# Substitutions in an antibody Fv against the carrier domain of nscA

The target is the carrier domain of the non-reducing polyketide synthase nscA from Arthroderma otae.

Target sequence (residues cited without a prefix): DPMDNMVSQCLRLMARETGLEVEALTGDASFVQLGVDSLMSLVLSEKFRAELGVEIKSSLFLECPTIGEMTAWIEEYC

Starting Fv (heavy chain H:, light chain L:, each numbered sequentially): VH: EVQLQESGPSLVKPSQTLSLTCSVTGDSVTRGSRSWIRKFPGNKLEYMGYINYNGNTYYHPSLKSRISITRDTSKNQYYLQLNSVTTEDTATYYCARGYGAYWGQGTSVTVSS VL: DIVLTQSPATLSVTPGDSVSLSCRASQSVLFLLHWYQQKSHESPRLLIKYASTLESGIPSRFSGSGSGTDFTLSINSVETEDFGMYFCQQLWGEPITFGGGTKLEIK

Backbone model:
Amino acid sequence: DPMDNMVSQCLRLMARETGLEVEALTGDASFVQLGVDSLMSLVLSEKFRAELGVEIKSSLFLECPTIGEMTAWIEEYC
Amino acid sequence: EVQLQESGPSLVKPSQTLSLTCSVTGDSVTRGSRSWIRKFPGNKLEYMGYINYNGNTYYHPSLKSRISITRDTSKNQYYLQLNSVTTEDTATYYCARGYGAYWGQGTSVTVSS
Amino acid sequence: DIVLTQSPATLSVTPGDSVSLSCRASQSVLFLLHWYQQKSHESPRLLIKYASTLESGIPSRFSGSGSGTDFTLSINSVETEDFGMYFCQQLWGEPITFGGGTKLEIK
Repeated sequence: DPMDNMVSQCLRLMARETGLEVEALTGDASFVQLGVDSLMSLVLSEKFRAELGVEIKSSLFLECPTIGEMTAWIEEYC
Repeated sequence: EVQLQESGPSLVKPSQTLSLTCSVTGDSVTRGSRSWIRKFPGNKLEYMGYINYNGNTYYHPSLKSRISITRDTSKNQYYLQLNSVTTEDTATYYCARGYGAYWGQGTSVTVSS
Repeated sequence: DIVLTQSPATLSVTPGDSVSLSCRASQSVLFLLHWYQQKSHESPRLLIKYASTLESGIPSRFSGSGSGTDFTLSINSVETEDFGMYFCQQLWGEPITFGGGTKLEIK
């Protein structure tokens, strides 16, 4: 079953794709520090669409450079 | 400012379908996720489910067989339908933006013969 | 289901006191925990999101802390309008669950 909120689902998918422990995805963590480069951003964007059914463009990782900023964006728009 | 307003019957007989409407003003019903949450007598809160910006739905597993959440973008409204109600469905029902960012005023529903 | 246990069930205080309310999760919910206030005859109001982020428009006397399984809502110098019910909500595990609440009442 899909998860009951999009923020939690996105964080779980990000942890899976990056190989990080979910505990490392704190609100202050930056995508640069987490190892999310332009290639990973494209992978995550496609996985969000394919697995979660949400349109999150890879450019969001530049516009919202931290986990906290991205989760706020997701909560506002998704 | 965003406002959410529940409407619907306050009394429903067992085995009937509970139908509620959430009217949204100050925001598009397709922005973000739109939730239904209920509060039972005794202050117990239960998250029932949502419809998100692209129309996908999530339902609490215990309700999945009898719940439906839909919307009408032309009226800027979204809806709860809960089939086959029992007295255990007696609660105050709230619509909410996201997972609780804003809540409607709530509507009290009693399921009784 | 992830169970959230709030304590104490009732907390009686005098305006001006500082208080802490506890929410403990049966398993880790990371930082994905919200706090709500519900006064008599009103709807819940979001106070703190994601463990520690103060919601816009909420007085700075409210603060949240904790991660994992142990979370605290603190109210510095309780005011008369603060009396009511307080609920925590976790958003990490399926399904989303709420705590049973803490009633903050005047001594």

All structures and binding effects described here come from computation rather than measurement.

## Trial 1: H:R97M

The binder with H:R97M is predicted to match the reference, which is the starting design. In CDR-H3, H:R97 forms a salt bridge with E76 and a hydrogen bond to its backbone. Neutral methionine can do neither and finds no lasting partner. Elsewhere, H:Y50 gains a hydrogen bond to the M6 backbone and H:Y99 gains contacts with N5 and V7, while L:F31 leaves L11. These gains may offset the loss, or the salt bridge may contribute little. The reference keeps arginine.

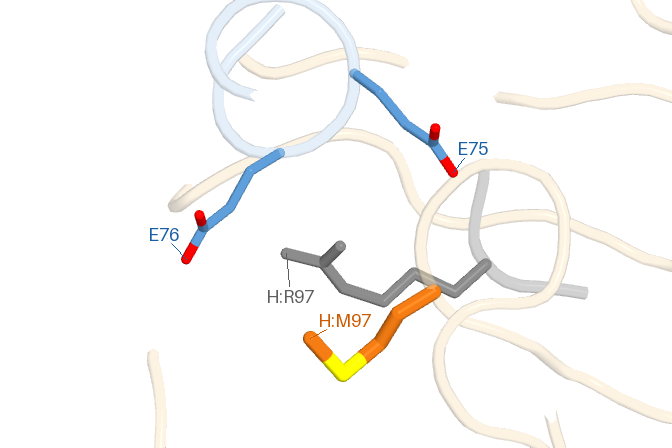
H:R97M beside E75 and E76, with the old side chain in gray, the new one in orange and target residues in blue. Here and below, any dashes link polar atoms that lie close in one sampled model; some don't hold up in repeat predictions, and the text doesn't count them.

## Trial 2: H:G32D

H:G32D makes the Fv bind far worse in the prediction. The CDR-H1 glycine only grazes E76, Y77 and C78, and the aspartate variant yields no reliable bound structure. Any explanation is therefore tentative, but aspartate adds bulk, restricts the backbone and would bring negative charge near an acidic stretch of the target. Glycine stays.

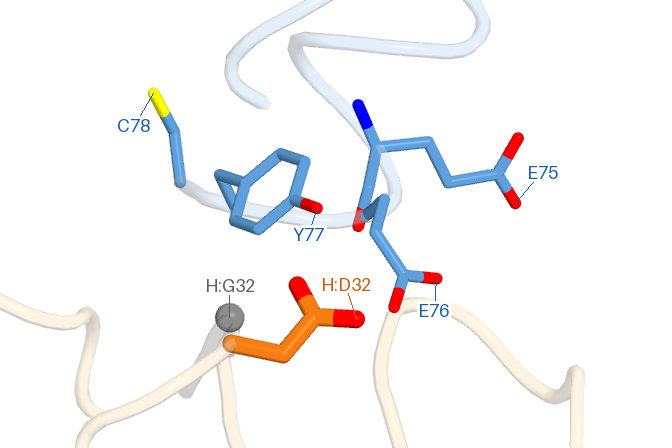
H:G32D laid onto the earlier design's pose, with E75, E76, Y77 and C78.

## Trial 3: L:L91F

Owing to L:L91F, the modelled complex strengthens. This CDR-L3 position hydrogen-bonds to N5 through its own backbone, both before and after. The changes lie elsewhere: H:Y50 bonds to the M6 backbone, H:Y99 bonds to N5, and H:P61 packs against M3. Meanwhile, H:S33 and H:Y99 lose their bonds to the backbones of C78 and M6, respectively, and L:F31 leaves L11. The ring may fill the space near V7 better than leucine and so reseat the neighboring loops. This variant becomes the reference.

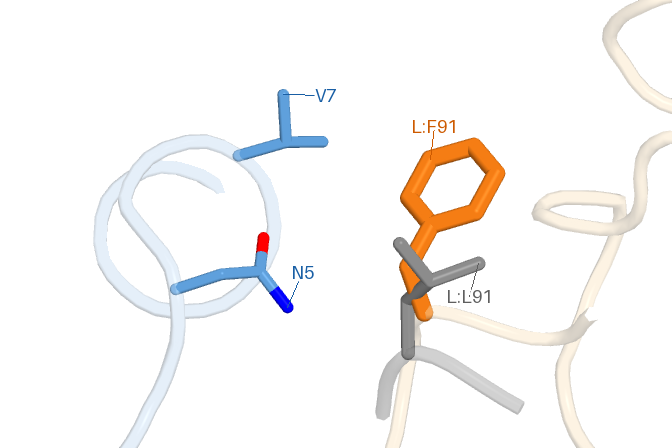
L:L91F with the target's N5 and V7.

## Trial 4: L:F31Y

The binder with L:F31Y is expected to underperform the reference. In CDR-L1, phenylalanine lies against T26, G27, I67 and T71. Tyrosine keeps the packing on T26, G27 and I67, adds G68 and hydrogen-bonds to T71, while H:P61 loses touch with M3. The contacts do not clearly explain the decline, although the new bond may fail to repay the cost of stripping water from the hydroxyl. Phenylalanine is retained.

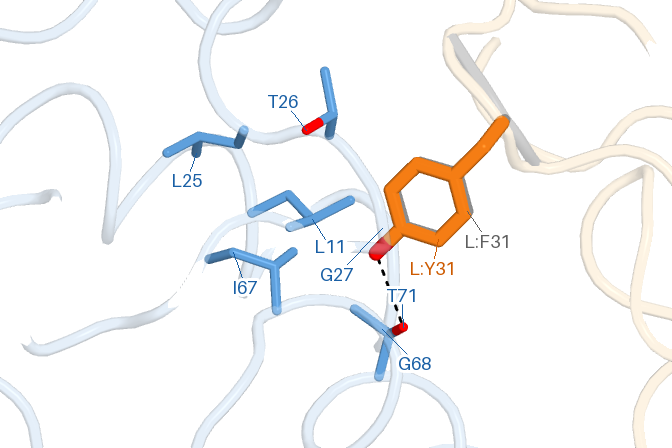
L:F31Y among L11, L25, T26, G27, I67, G68 and T71.

## Trial 5: L:A51I

With L:A51I, the Fv is computed to bind the target better. Neither residue at this CDR-L2 position makes sustained contact with the target. The adjacent L:Y50 loses a hydrogen bond to the T71 backbone, and H:Y58 gains packing on N5. The effect is presumably indirect, perhaps because the branched side chain supports the light-chain loops differently. The substitution joins L:L91F in the reference.

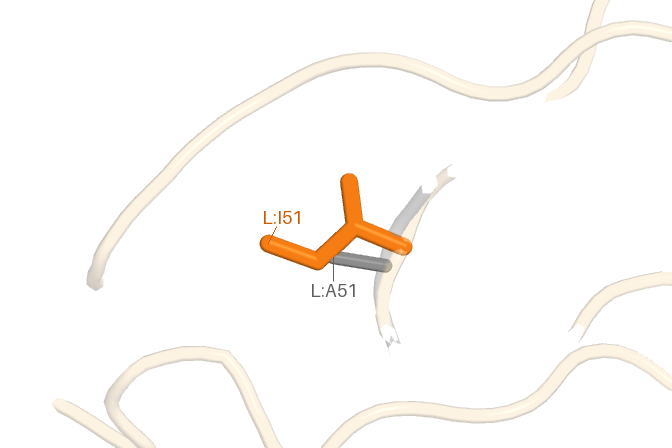
L:A51I, with no target residue close enough to be drawn.

## Trial 6: H:S33L

H:S33L weakens the predicted complex. In the reference, this CDR-H1 serine just brushes C78. Leucine extends toward M6 and E75 as well, but packs firmly against none of them. H:R31 gains a salt bridge with E76, while H:Y53 loses its packing on V54. The larger side chain may nudge the heavy-chain loops out of place without earning a good contact of its own. Serine stays.

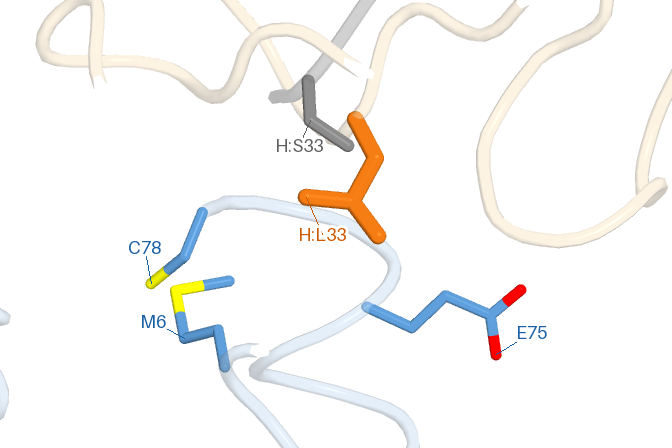
H:S33L near M6, E75 and C78.

## Trial 7: L:E94Y

The binder with L:E94Y is predicted to outbind the reference. The CDR-L3 glutamate packs against M3 and D4 in the target's N-terminal loop, which puts its negative charge close to that of D4. Tyrosine preserves the packing and carries no charge. Relief of repulsion, with a side chain that still fits the site, is the likely source of the gain. The substitution is carried forward with L:L91F and L:A51I.

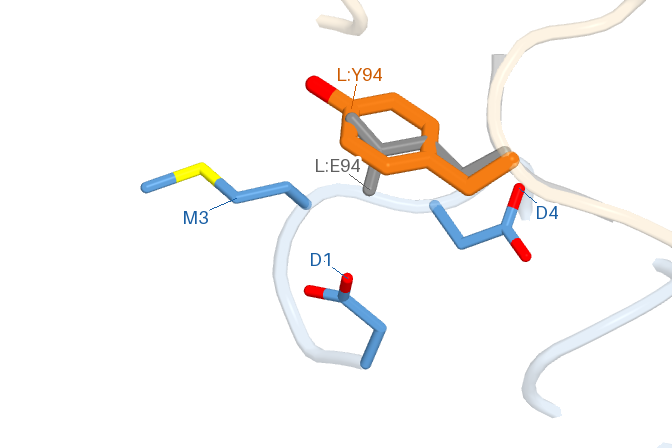
L:E94Y beside D1, M3 and D4.

## Trial 8: L:W92Y

L:W92Y leaves the Fv's predicted binding about the same. The CDR-L3 tryptophan covers the helical residues S8, L11, R12 and V22, and its backbone hydrogen-bonds to S8 and R12. The smaller tyrosine gives up packing on S8 and L11 but keeps the rest. The backbone bonds and an aromatic ring against R12 and V22 thus appear sufficient. With no advantage to the change, tryptophan remains.

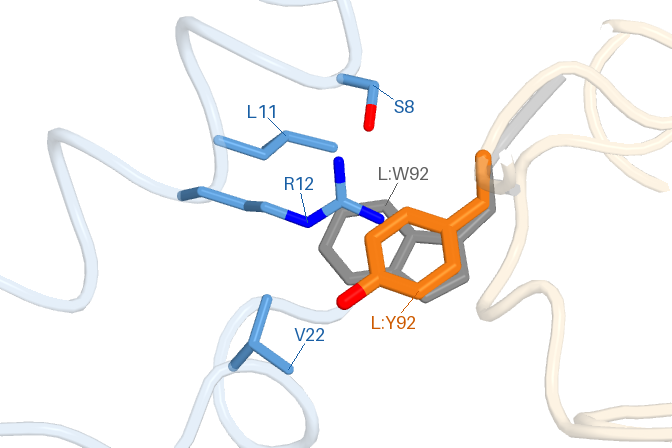
L:W92Y against S8, L11, R12 and V22.

## Trial 9: L:G93D

After L:G93D, the modelled complex holds about as well as before. The CDR-L3 glycine makes only glancing contact with D4 and R12. Aspartate forms a salt bridge with R12, but also sits close to the like-charged D4. Attraction and repulsion plausibly cancel, so a new charge has to be judged against all its neighbors. The reference keeps glycine.

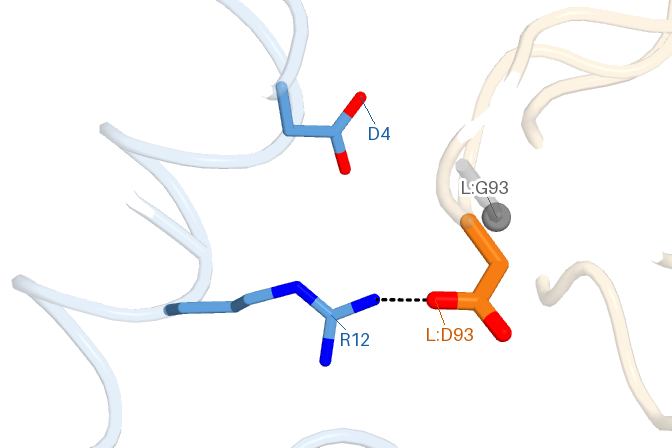
L:G93D with D4 and R12.

## Trial 10: H:N56H

The binder with H:N56H is computed to perform on a par with the reference. In CDR-H2, asparagine grazes L52, whereas histidine grazes P2. Trading one marginal contact for another seems to matter little, as might be expected at the rim of an interface. The substitution is not adopted.

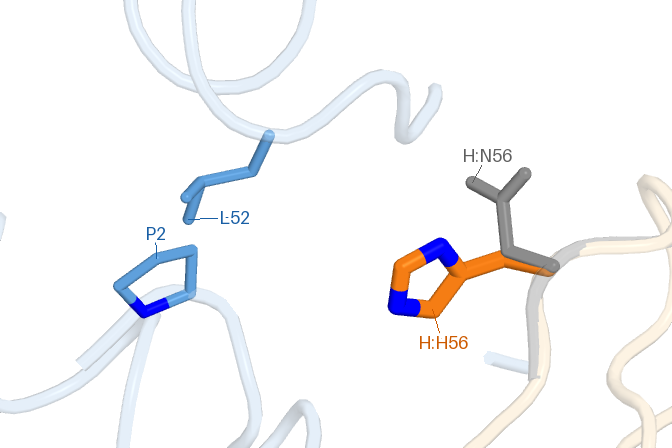
H:N56H with P2 and L52.

## Trial 11: H:N52Y

H:N52Y lowers the Fv's predicted affinity. The CDR-H2 asparagine lightly touches M6 and C78, and tyrosine packs against both. Aromatic packing on sulfur-containing side chains is often favorable, so the contacts alone do not account for the result. The ring may be too bulky here, or asparagine may help to shape its loop. H:N52 is kept.

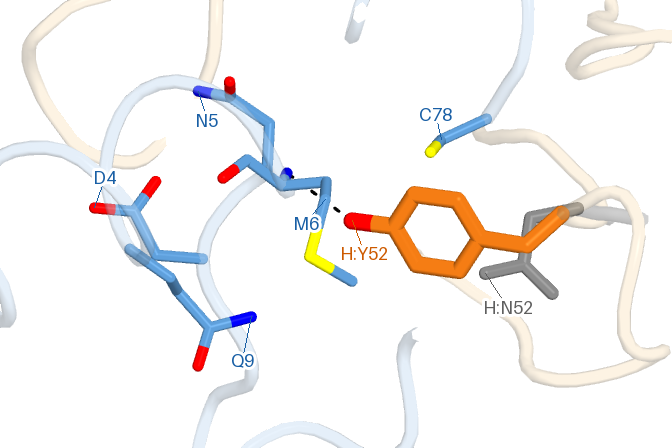
H:N52Y among D4, N5, M6, Q9 and C78.

## Trial 12: H:S33F

Owing to H:S33F, the complex is predicted to weaken. Where serine barely reaches C78, phenylalanine packs against M6, E75 and C78. H:Y53 gains a backbone-to-backbone hydrogen bond with C78, but L:H34 loses its hydrogen bond to E75. Since leucine also fares worse, this position seems to suit a small polar residue better than a bulky hydrophobic one, even one that packs. Serine again stays.

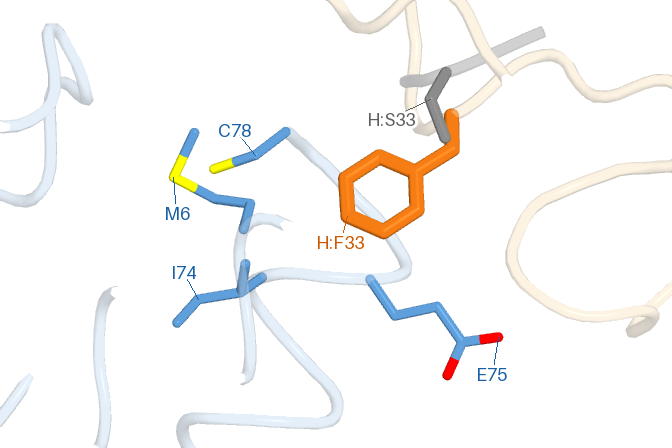
H:S33F with M6, I74, E75 and C78.

## Trial 13: L:F91W

The binder with L:F91W is expected to fall short of the reference. Phenylalanine packs on V7 and bonds to N5 through its backbone. Tryptophan keeps that bond and adds a backbone bond to S8, but packs on N5 instead of V7. H:Y99 loses its hydrogen bond to N5 and its packing on N5 and V7, while H:R31 picks up E76 and Y77, and H:G32 bonds to the Y77 backbone.

The larger ring appears to displace H:Y99, a loss the CDR-H1 contacts do not repay. Phenylalanine, which seems the best fit of the three residues tried here, is retained.

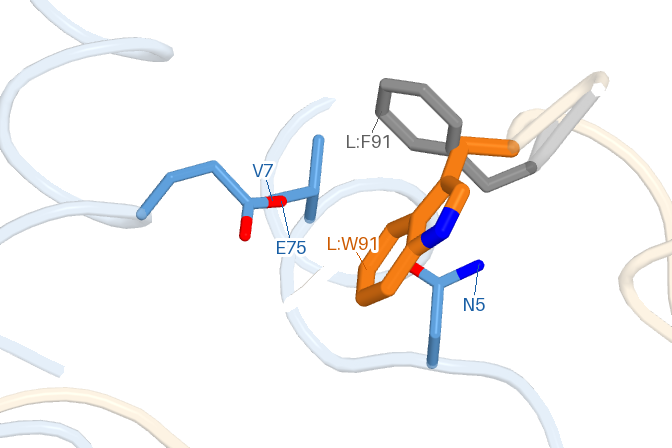
L:F91W near N5, V7 and E75.

## Trial 14: H:Y99Q

With H:Y99Q, the Fv binds worse in the model. The CDR-H3 tyrosine hydrogen-bonds to N5 and packs against N5, V7 and E75, linking the two ends of the target chain. Glutamine manages only a faint contact with E75, and L:W92 loses its backbone bond to R12. H:R31 and H:G32 gain the same contacts as in the preceding trial, again without rescuing the outcome. A flexible amide apparently cannot replace the ring's broad surface and well-placed hydroxyl. Tyrosine stays.

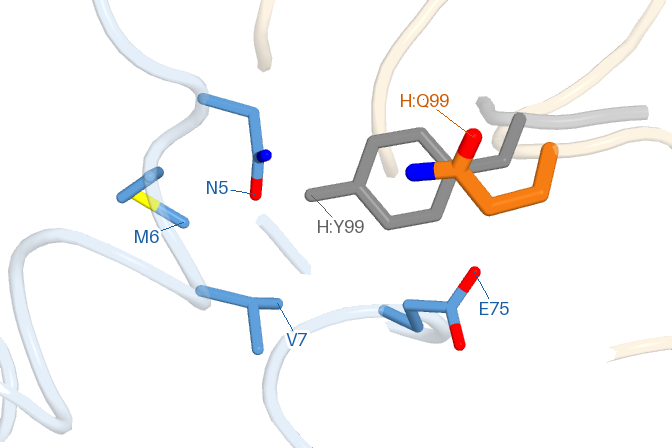
H:Y99Q with N5, M6, V7 and E75.

## Trial 15: L:Y94W

L:Y94W greatly weakens the predicted complex. Tyrosine rests on M3 and D4, whereas tryptophan leaves M3 and packs against P2, D4 and N5. Both H:Y50 and H:Y58 lose their packing on N5, and L:W92 loses its backbone bond to R12. The indole probably intrudes around N5 and disturbs contacts made by both chains. Avoiding glutamate's charge is thus not enough, since size also seems to matter. The reference keeps tyrosine.

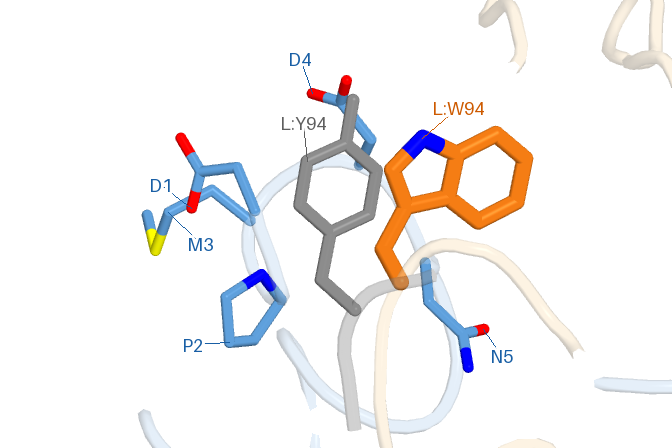
L:Y94W beside D1, P2, M3, D4 and N5.

## What the target asks of a binder

The best design overall combines L:A51I, L:L91F and L:E94Y. It is predicted to bind far better than the starting Fv, and its interface is modelled with confidence.

Final sequence: VH: EVQLQESGPSLVKPSQTLSLTCSVTGDSVTRGSRSWIRKFPGNKLEYMGYINYNGNTYYHPSLKSRISITRDTSKNQYYLQLNSVTTEDTATYYCARGYGAYWGQGTSVTVSS VL: DIVLTQSPATLSVTPGDSVSLSCRASQSVLFLLHWYQQKSHESPRLLIKYISTLESGIPSRFSGSGSGTDFTLSINSVETEDFGMYFCQQFWGYPITFGGGTKLEIK

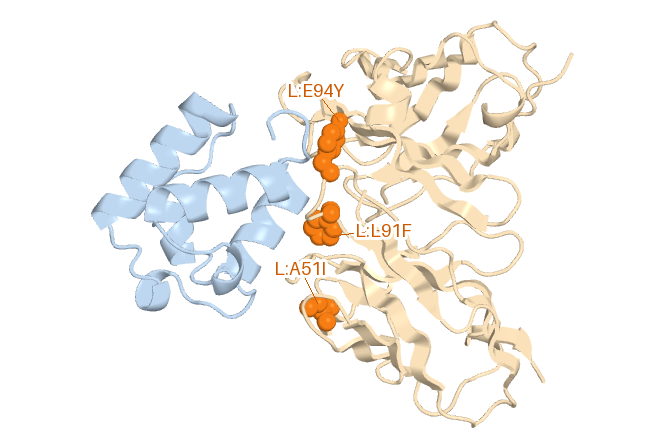
The whole final complex, with the target in pale blue, the binder in pale orange and side chains that differ from the start as orange spheres.

The predictions favor a closely fitted, largely aromatic surface around the target's M3 to V7, centered on N5. They prefer tyrosine at H:99, phenylalanine at L:91 and the uncharged tyrosine at L:94, alongside H:Y50, H:Y58 and L:I96, which also pack on N5. At L:92, either tryptophan or tyrosine serves, with the backbone bonded to S8 and R12. Phenylalanine is preferred to tyrosine at L:31, over T26, G27 and I67, and isoleucine to alanine at L:51, away from the target.

Polar contacts complete the modelled interface. L:H34 and L:Y50 bond to E75, while H:Y53 and H:N54 bond to the backbones of E55 and G53. H:R97 pairs with E76, although methionine there does about as well.

The predictions argue against replacing the small residues at H:32, H:33 and H:52 with the bulkier ones tried, against tryptophan at L:91 or L:94, and against uncompensated negative charge near D4. Above all, they favor preserving the arrangement around N5 over adding contacts at its expense.